# Side-chain choices for a minibinder against a major capsid protein

The site on the major capsid protein of Dolichocephalovirinae poses a problem of mixed chemistry. Its strands display aromatic and aliphatic side chains among serines and glutamates, and a neighbouring loop offers backbone groups for hydrogen bonding. A binder has to cover the greasy parts without taking water from polar groups and leaving them unpaired.

Target sequence: MESAVRHQYDALLALQAIGSAAVTATAVGSNKISLQRLTAGRGDLNGRYGQGAFDVVVYVSALDATSGNETYELQFVTYDAAGANETVIEKATITSAQVGEVLEFKFQPITIAKLDADAAQFGVKMVLAGTTPSVTYYAFASQDTH

The starting design, a helical minibinder of 65 residues: GPNLRPGNITQAEFLRMLRKAADKGGLAYAALNMIDEMVAEHPEWDTPEMKEARAYILEKIREVQ

The predicted pose of the binder on its target:
């Protein structure tokens, strides 16, 4: 099969690199990705980013729920061109039920633009609370054309 | 490279993740790319288990075409 766009897994599309250490405090993932790169395809809104939808694939490898008060909220976030002014585009609660599972989230450029008019970069952020929280997760963007 | 960090993930967990991704239909190409990138950067990971998973993923790709 021939692809018209580099995509599926590319080191530049990692959001939380595969093999990243356990996250024990609220943190943005290992990488932010340019929205122009993620939405490449038909259409270009004044050079900011295209109109192509993309998926974010998330795998939760491990999660500490032993204290019983831990919370884990995966946030999908955007930043301006300088990497500042974070906006939460979407969020999901992660519990022990998602350990060993692949989660998939779809994003549309029009939805992102409505929520953050200055969005230029996209990232994931794990927000942790409770007693000694710890979660191991990996995330990457995919421009799946099939 | 900086986006593949094999020191913090076992091969067994890596392959479990990839099989889960491949079973979701449109993610089989992503799983194939991850194997090929890991082996290219870390040739010591090119084990019989990695080869078997690669063959499984290729079969999943054929099934969705």
């Amino acid at each position: 099969m021939e692809s018209a766009v580099r995509h599926q897994y590319d080191a530049l599309l990692a959001l939380q690199a595969i093999g990243s250490a356990a996250v024990t405090a609220t943190a943005v993932g290992s990488n932010k990705i340019s929205l122009q790169r993620l939405t490449a395809g038909r259409g270009d809104l004044n050079g900011r980013y295209g109109q192509g939808a993309f998926d974010v694939v998330v795998y939760v490898s491990a999660l500490d729920a032993t204290s019983g008060n831990e919370t884990y909220e995966l946030q999908f976030v955007t930043y301006d061109a300088a990497g500042a002014n974070e906006t939460v585009i979407e969020k999901a609660t992660i519990t022990s039920a998602q350990v060993g599972e692949v989660l998939e989230f779809k994003f549309q450029p029009i939805t992102i633009a409505k929520l953050d008019a200055d969005a230029a970069q996209f990232g994931v952020k794990m927000v942790l609370a409770g007693t000694t929280p710890s979660v191991t997760y990996y995330a990457f963007a995919s421009q799946d054309t099939h | 490279g900086p986006n593949l960090r094999p020191g913090n993930i076992t091969q067994a967990e890596f392959l479990r993740m990839l099989r889960k991704a491949a079973d979701k239909g449109g993610l089989a190409y992503a799983a194939l790319n991850m194997i090929d990138e890991m082996v290219a950067e870390h040739p010591e990971w090119d084990t019989p288990e990695m080869k078997e998973a690669r063959a499984y993923i290729l079969e999943k790709i054929r099934e969705v075409q």

All structures and effects on binding described here are computed, not measured. Each candidate is made from the incumbent, the best design so far, and compared with it.

## F14I and G26R

Together, F14I and G26R are predicted to be deleterious. In the starting design, binder Phe14 in helix 1 rests against target Ile18, while Gly26 in helix 2 has no steady partner. The candidate cannot be placed reliably on the target, so the cause is uncertain: isoleucine may fill the ring's space poorly, or arginine may be too bulky.

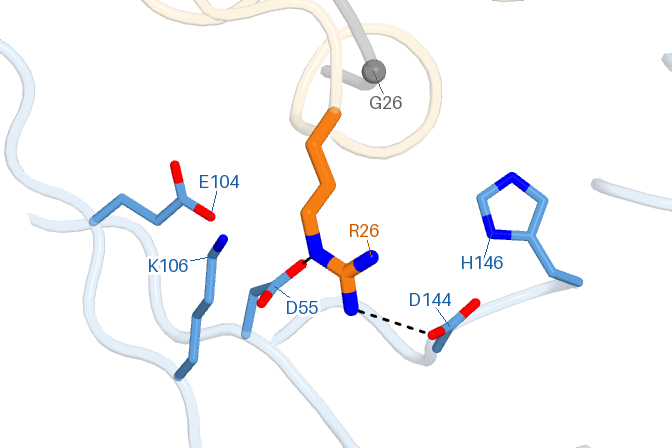
G26R near target Asp55, Glu104 and Lys106, with the old side chain gray, the new one orange and target residues blue. Throughout, dashed lines are the polar contacts of just the one model drawn; only those that persist from model to model count as bonds in the text.

## E13F, M17F and G26E

The replacements E13F, M17F and G26E are expected to reduce affinity sharply. In the incumbent's first helix, Glu13 hydrogen-bonds to target Tyr59 and Ser61, and Met17 lies against target Ile18 and Tyr59. No dependable binding geometry emerges, but phenylalanine can neither reproduce those hydrogen bonds nor bend as methionine does.

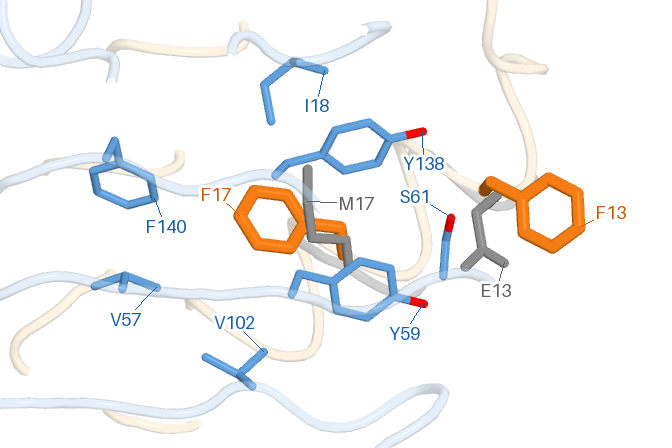
M17F and E13F with target Ile18, Tyr59, Ser61 and Phe140.

## E13H and Y29M

Pairing E13H with Y29M is predicted to be deleterious, and the starting design stays. The binder gives up the carboxylate that engages target Tyr59 and Ser61, along with the helix 2 ring that meets target Gln8. The modelled complex is too uncertain to show what the new side chains do.

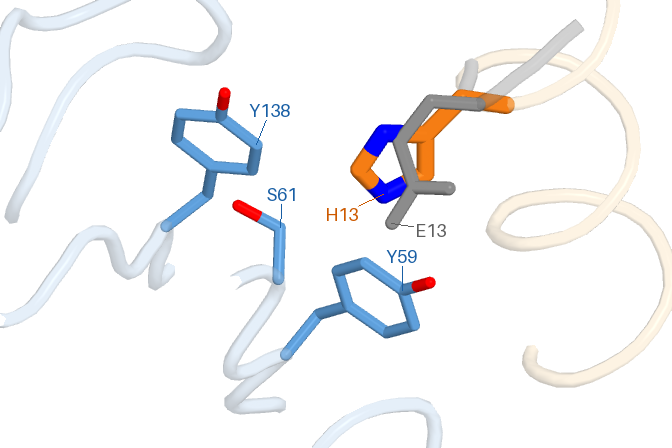
E13H beside target Tyr59, Ser61 and Tyr138.

## P2S and A21M

P2S with A21M is expected to enhance affinity greatly, and both carry forward in the new incumbent. Binder Ala21 in helix 1 only grazes target Val102, whereas methionine reaches target Phe140. A long, flexible, nonpolar side chain suits an aromatic surface, making this the likelier source of the gain, though neither replacement is tested alone. Ser2, in the binder's opening loop, holds no steady contact.

Elsewhere, binder Glu37 and Ile61 gain packing against target Tyr9 and Ala4, respectively. Glu37 also approaches the like-charged target Asp10, and the opening loop sheds some contacts.

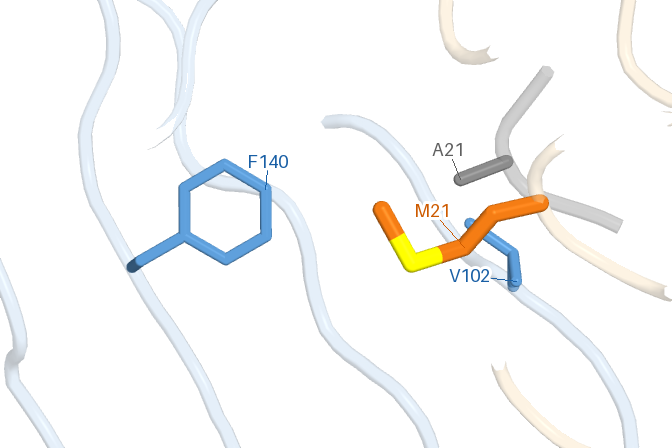
A21M with target Val102 and Phe140.

## I9Y, L27W and Q65W

Reduced affinity is expected from I9Y, L27W and Q65W. Ile9, in the binder's opening loop, spans target Ile18, Gly19 and Tyr138, but tyrosine misses Tyr138. In helix 2, Trp27 covers more of the target than leucine does and hydrogen-bonds to target Glu104, while the terminal Trp65 finds no steady partner. The added coverage may not repay the loss at position 9 and the separation of binder Phe14 from target Ile18.

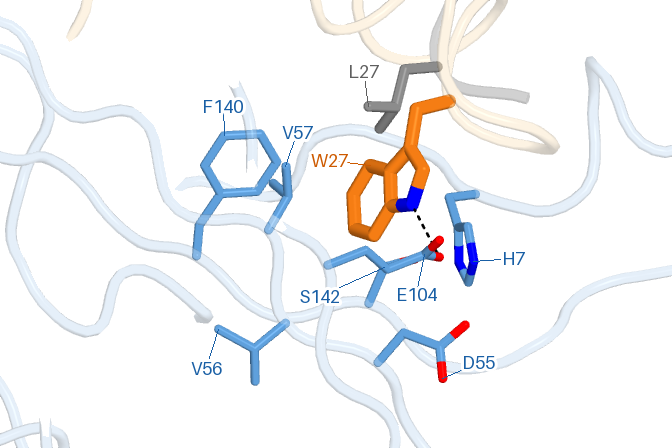
L27W among target His7, Val57, Glu104 and Phe140.

## I9F and I61M

The candidate with I9F and I61M is predicted to be deleterious. Binder Met61 in helix 3 keeps the contact with target Ala4, but Phe9 loses target Tyr138. Binder Phe14 and Met17 also leave target Ile18, and Glu13 loses its bond to target Ser61, suggesting that a ring at position 9 disturbs the seating of helix 1.

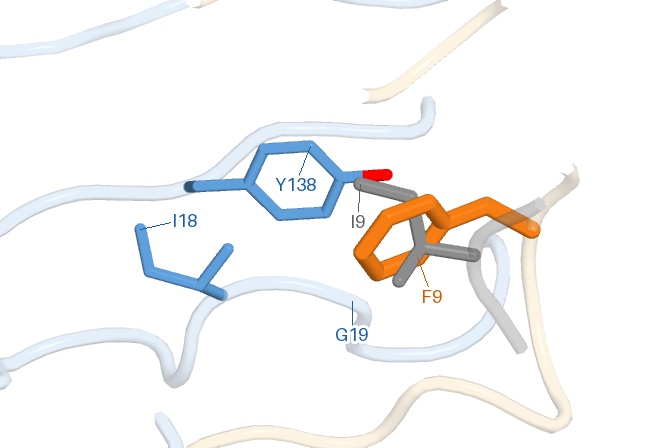
I9F beside target Ile18, Gly19 and Tyr138.

## E13H and L27V

E13H combined with L27V is expected to reduce affinity. Binder His13 merely brushes target Ser61, to which glutamate hydrogen-bonds. Leu27 packs against target His7, Val57 and Val102, whereas the shorter valine just reaches target Val57 and Glu104. Either loss could account for the result.

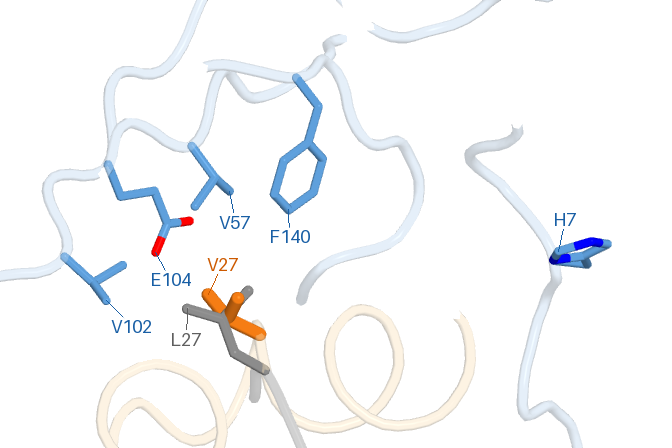
L27V with target His7, Val57, Val102 and Glu104.

## G7T, R16I and K20F

G7T, R16I and K20F are predicted to be strongly deleterious. Binder positions 7 and 16 have little contact before or after. Lys20 in helix 1, however, forms a salt bridge with target Glu101, and phenylalanine trades it for packing against target Tyr59 and Gly100. The missing charge pair is a plausible cause, along with the lost bond from binder Glu13 to target Ser61.

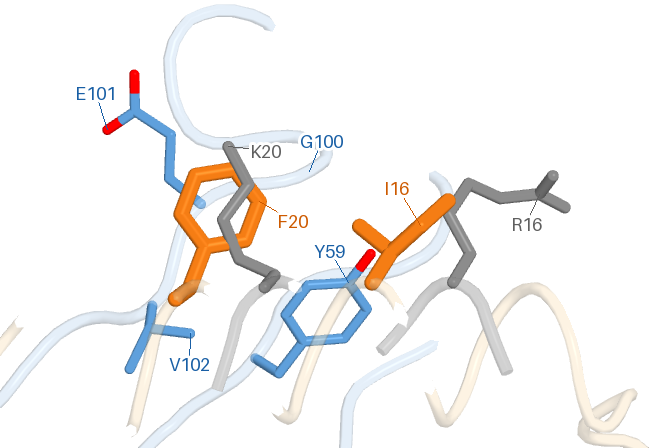
K20F and R16I near target Tyr59, Gly100, Glu101 and Val102.

## I9Y and K20W

A large reduction in affinity is expected with I9Y and K20W. The candidate has no trustworthy placement, so its contacts cannot be read. Tryptophan cannot supply the charge that pairs with target Glu101, and binder Tyr9 may again fit poorly.

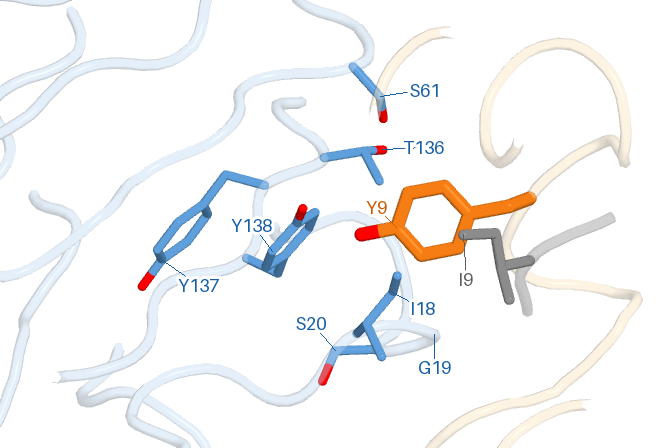
I9Y with target Ile18, Gly19 and Tyr138.

## K20F, A30T and E37F

As a set, K20F, A30T and E37F are predicted to be highly deleterious. Binder Phe20 touches target Glu101 and Val102 but makes no salt bridge. In helix 2, Ala30 sits against target His7, Gln8 and Tyr9; threonine instead meets target Phe140 and hydrogen-bonds to Ser142 as the binder shifts. Phe37 keeps target Tyr9 but loses a hydrogen bond to the backbone of target Ala11.

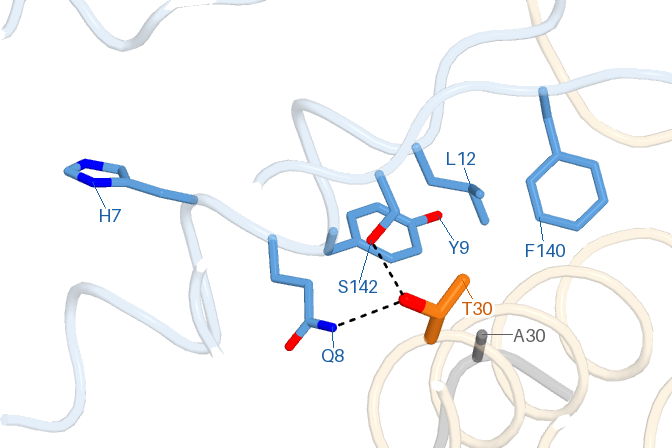
A30T among target His7, Gln8, Tyr9, Phe140 and Ser142.

## I9M, L27H and Y29E

I9M, L27H and Y29E are expected to reduce affinity substantially. Binder Met9 retains isoleucine's partners, but the more polar His27 loses target Val102. Glu29 hydrogen-bonds to target Gln8 while giving up tyrosine's packing against target Val5 and a backbone bond to target Ala4. Poorer nonpolar coverage by helix 2 may contribute.

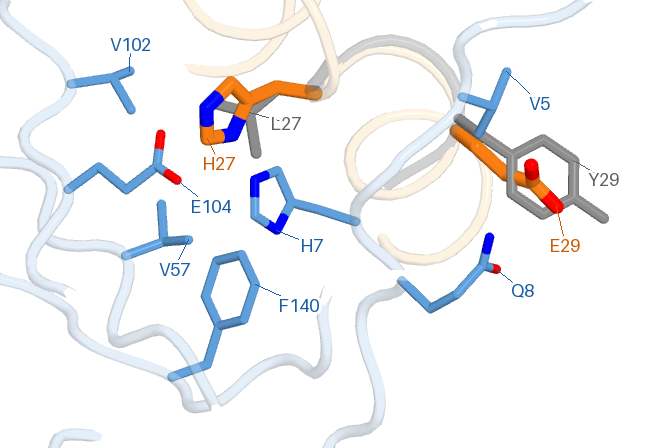
L27H and Y29E with target Val5, His7, Gln8, Val57 and Val102.

## K20Y and I61L

The prediction for K20Y with I61L is strongly deleterious. Binder Tyr20 lies across target Gly100, Glu101 and Val102 without pairing the charge, and Leu61 only skims target Ala4 and Val5. Binder Asn3 regains contacts with target Ala11 and Ala14, apparently too little to compensate.

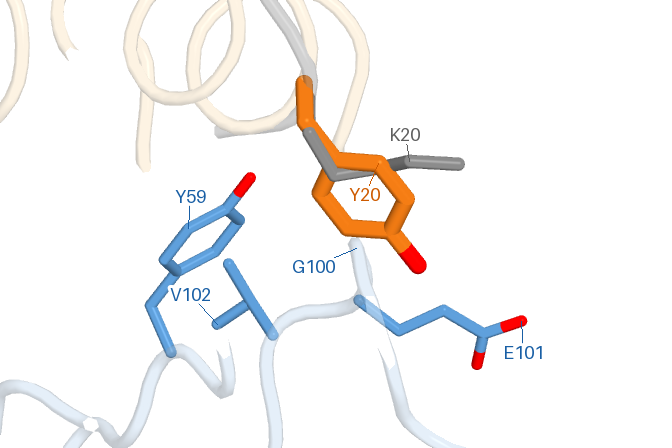
K20Y beside target Gly100, Glu101 and Val102.

## I9V, L27A and A30L

Affinity is expected to be reduced by I9V, L27A and A30L. Both shortened binder side chains lose reach: Val9 keeps only target Ile18, and Ala27 only target Val57. The binder moves, with Leu30 settling against target Leu12, Val57 and Phe140 while Met21 leaves Phe140. The lost packing may outweigh whatever leucine adds.

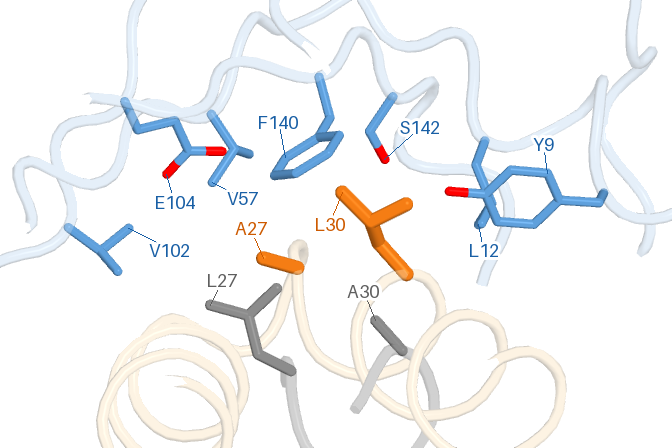
A30L and L27A with target Leu12, Val57, Val102 and Phe140.

## I9L, A28Y and A30L

I9L, A28Y and A30L are predicted to be severely deleterious. Binder Leu9 holds target Tyr138 but releases Ile18 and Gly19, hinting that branching matters as well as size. Tyr28 in helix 2 makes no lasting contact, and Leu30 meets target Tyr9 and Phe140 in a shifted complex.

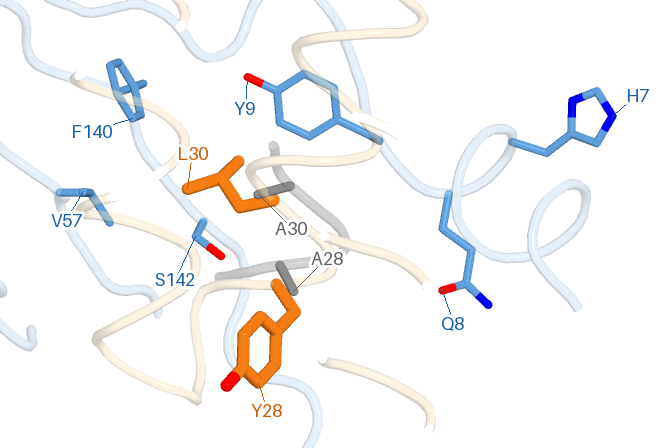
A30L and A28Y near target His7, Tyr9 and Phe140.

## K24Y and E37F

K24Y with E37F is predicted to be neutral, so neither is kept. In the loop after binder helix 1, Tyr24 preserves packing against target Val102 and exchanges a hydrogen bond to that residue's backbone for one to target Glu104. Binder Phe37 removes the like charge near target Asp10 but forfeits the hydrogen bond to target Ala11. These trades may roughly cancel.

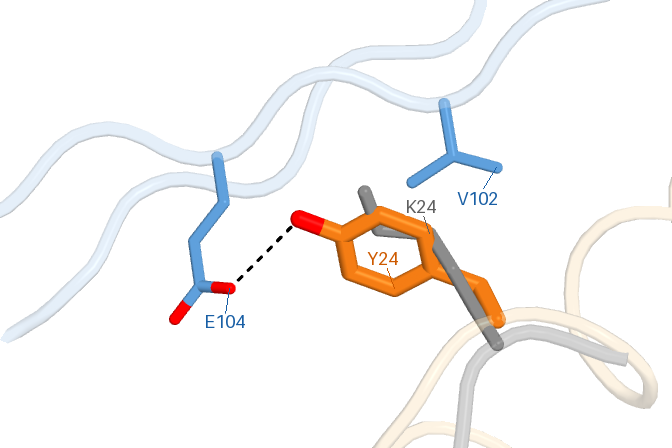
K24Y with target Val102 and Glu104.

## E13H and Y29E

E13H and Y29E are expected to reduce affinity. Binder Glu29 gains a salt bridge to target Arg6 and a hydrogen bond to target Gln8. Against that, His13 loses the bond to target Ser61, position 29 releases target Ala4 and Val5, and helix 3 loses packing near the target's N-terminus. A new charge pair does not appear to cover these costs.

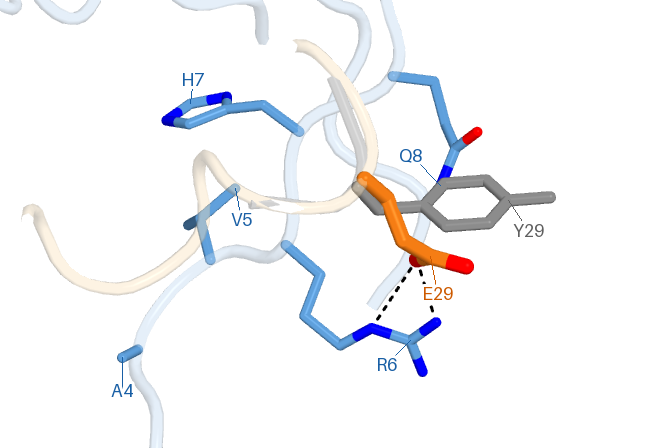
Y29E beside target Ala4, Val5, Arg6 and Gln8.

## N8K, K20Y and G26Y

The combination of N8K, K20Y and G26Y is predicted to be strongly deleterious. Asn8 in the binder's opening loop hydrogen-bonds to the backbone of target Gly19, whereas lysine only rests against it. Tyr20 again lacks the salt bridge to target Glu101. Tyr26 adds packing against target His7, probably a poor exchange for those polar interactions.

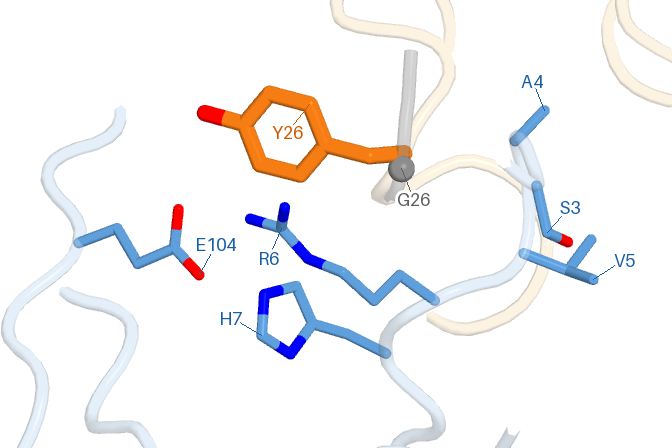
G26Y with target Ala4, Arg6, His7 and Glu104.

## R16K, A30M and V64L

R16K, A30M and V64L are predicted to be beneficial, and this candidate becomes the incumbent. Binder Lys16 remains peripheral, and Leu64 in helix 3 gives up valine's contacts with target Ser3 and Ala4. Met30 leaves alanine's partners for target Phe140 and Ser142. As the binder shifts away from target His7, Glu13 gains packing against target Tyr59, Met17 against target Phe140, and Met21 against target Val102.

Better coverage of the strands is a plausible explanation, though A30M is not isolated. Threonine and leucine at binder position 30 also reach Phe140 in shifted complexes, yet those candidates lose. The difference could lie in methionine's flexibility or in their accompanying replacements.

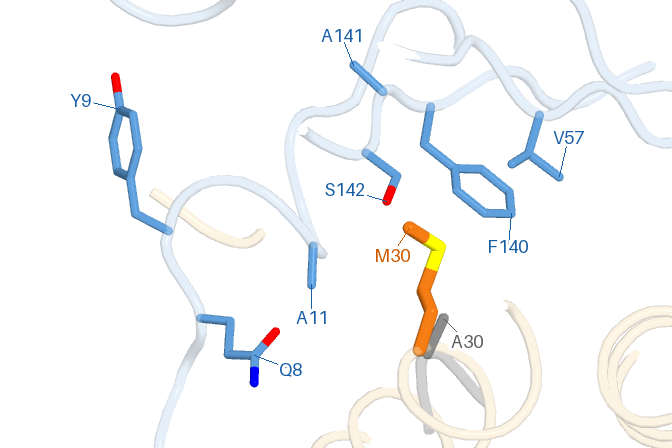
A30M among target Tyr9, Val57, Phe140 and Ser142.

## The resulting design: P2S, R16K, A21M, A30M and V64L

This last incumbent is the best design overall, with predicted binding far better than that of the start.

Final sequence: GSNLRPGNITQAEFLKMLRKMADKGGLAYMALNMIDEMVAEHPEWDTPEMKEARAYILEKIRELQ

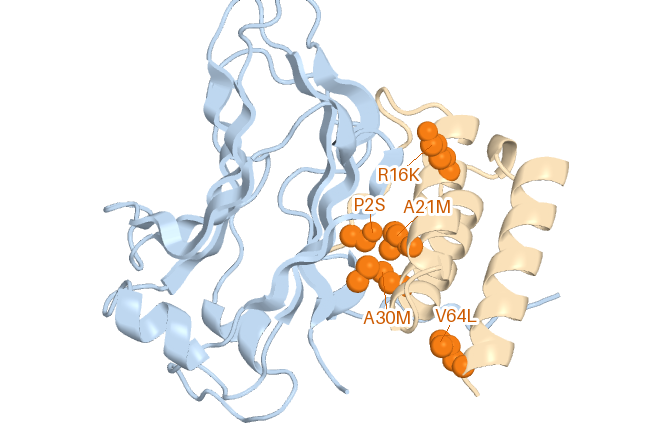
The whole final complex, with the target pale blue, the binder pale orange and side chains that differ from the start as orange spheres.

## What this target wants from a binder

The predictions favor flexible, nonpolar side chains around target Phe140. In the confidently modelled final interface, binder Met17, Met21, Met30 and Met34 all meet that ring. Beside them, Leu27 covers target Val57, Phe14 covers target Ile18, and Ile9 links the target's Ile18 and Gly19 loop to Tyr138. Binder Ser2, Lys16 and Leu64 arrive alongside the added methionines and have no demonstrated value of their own.

Around this core, the predictions favor matched polar groups on the binder: Asn8 at the backbone of target Gly19, Glu13 at the hydroxyls of target Tyr59 and Ser61, and Lys20 opposite target Glu101.

The clearest thing to avoid is an aromatic residue at binder position 20, since every candidate carrying one is predicted to fare far worse. Candidates replacing Ile9, Glu13, Gly26, Leu27 or Tyr29 also lose consistently, although each carries other replacements that may share the blame. Tyr24 and Phe37 appear tolerated as a pair. Overall, the predictions favor added nonpolar reach toward the target's strands, provided the binder keeps its loop packing, hydrogen bonds and salt bridge at that site.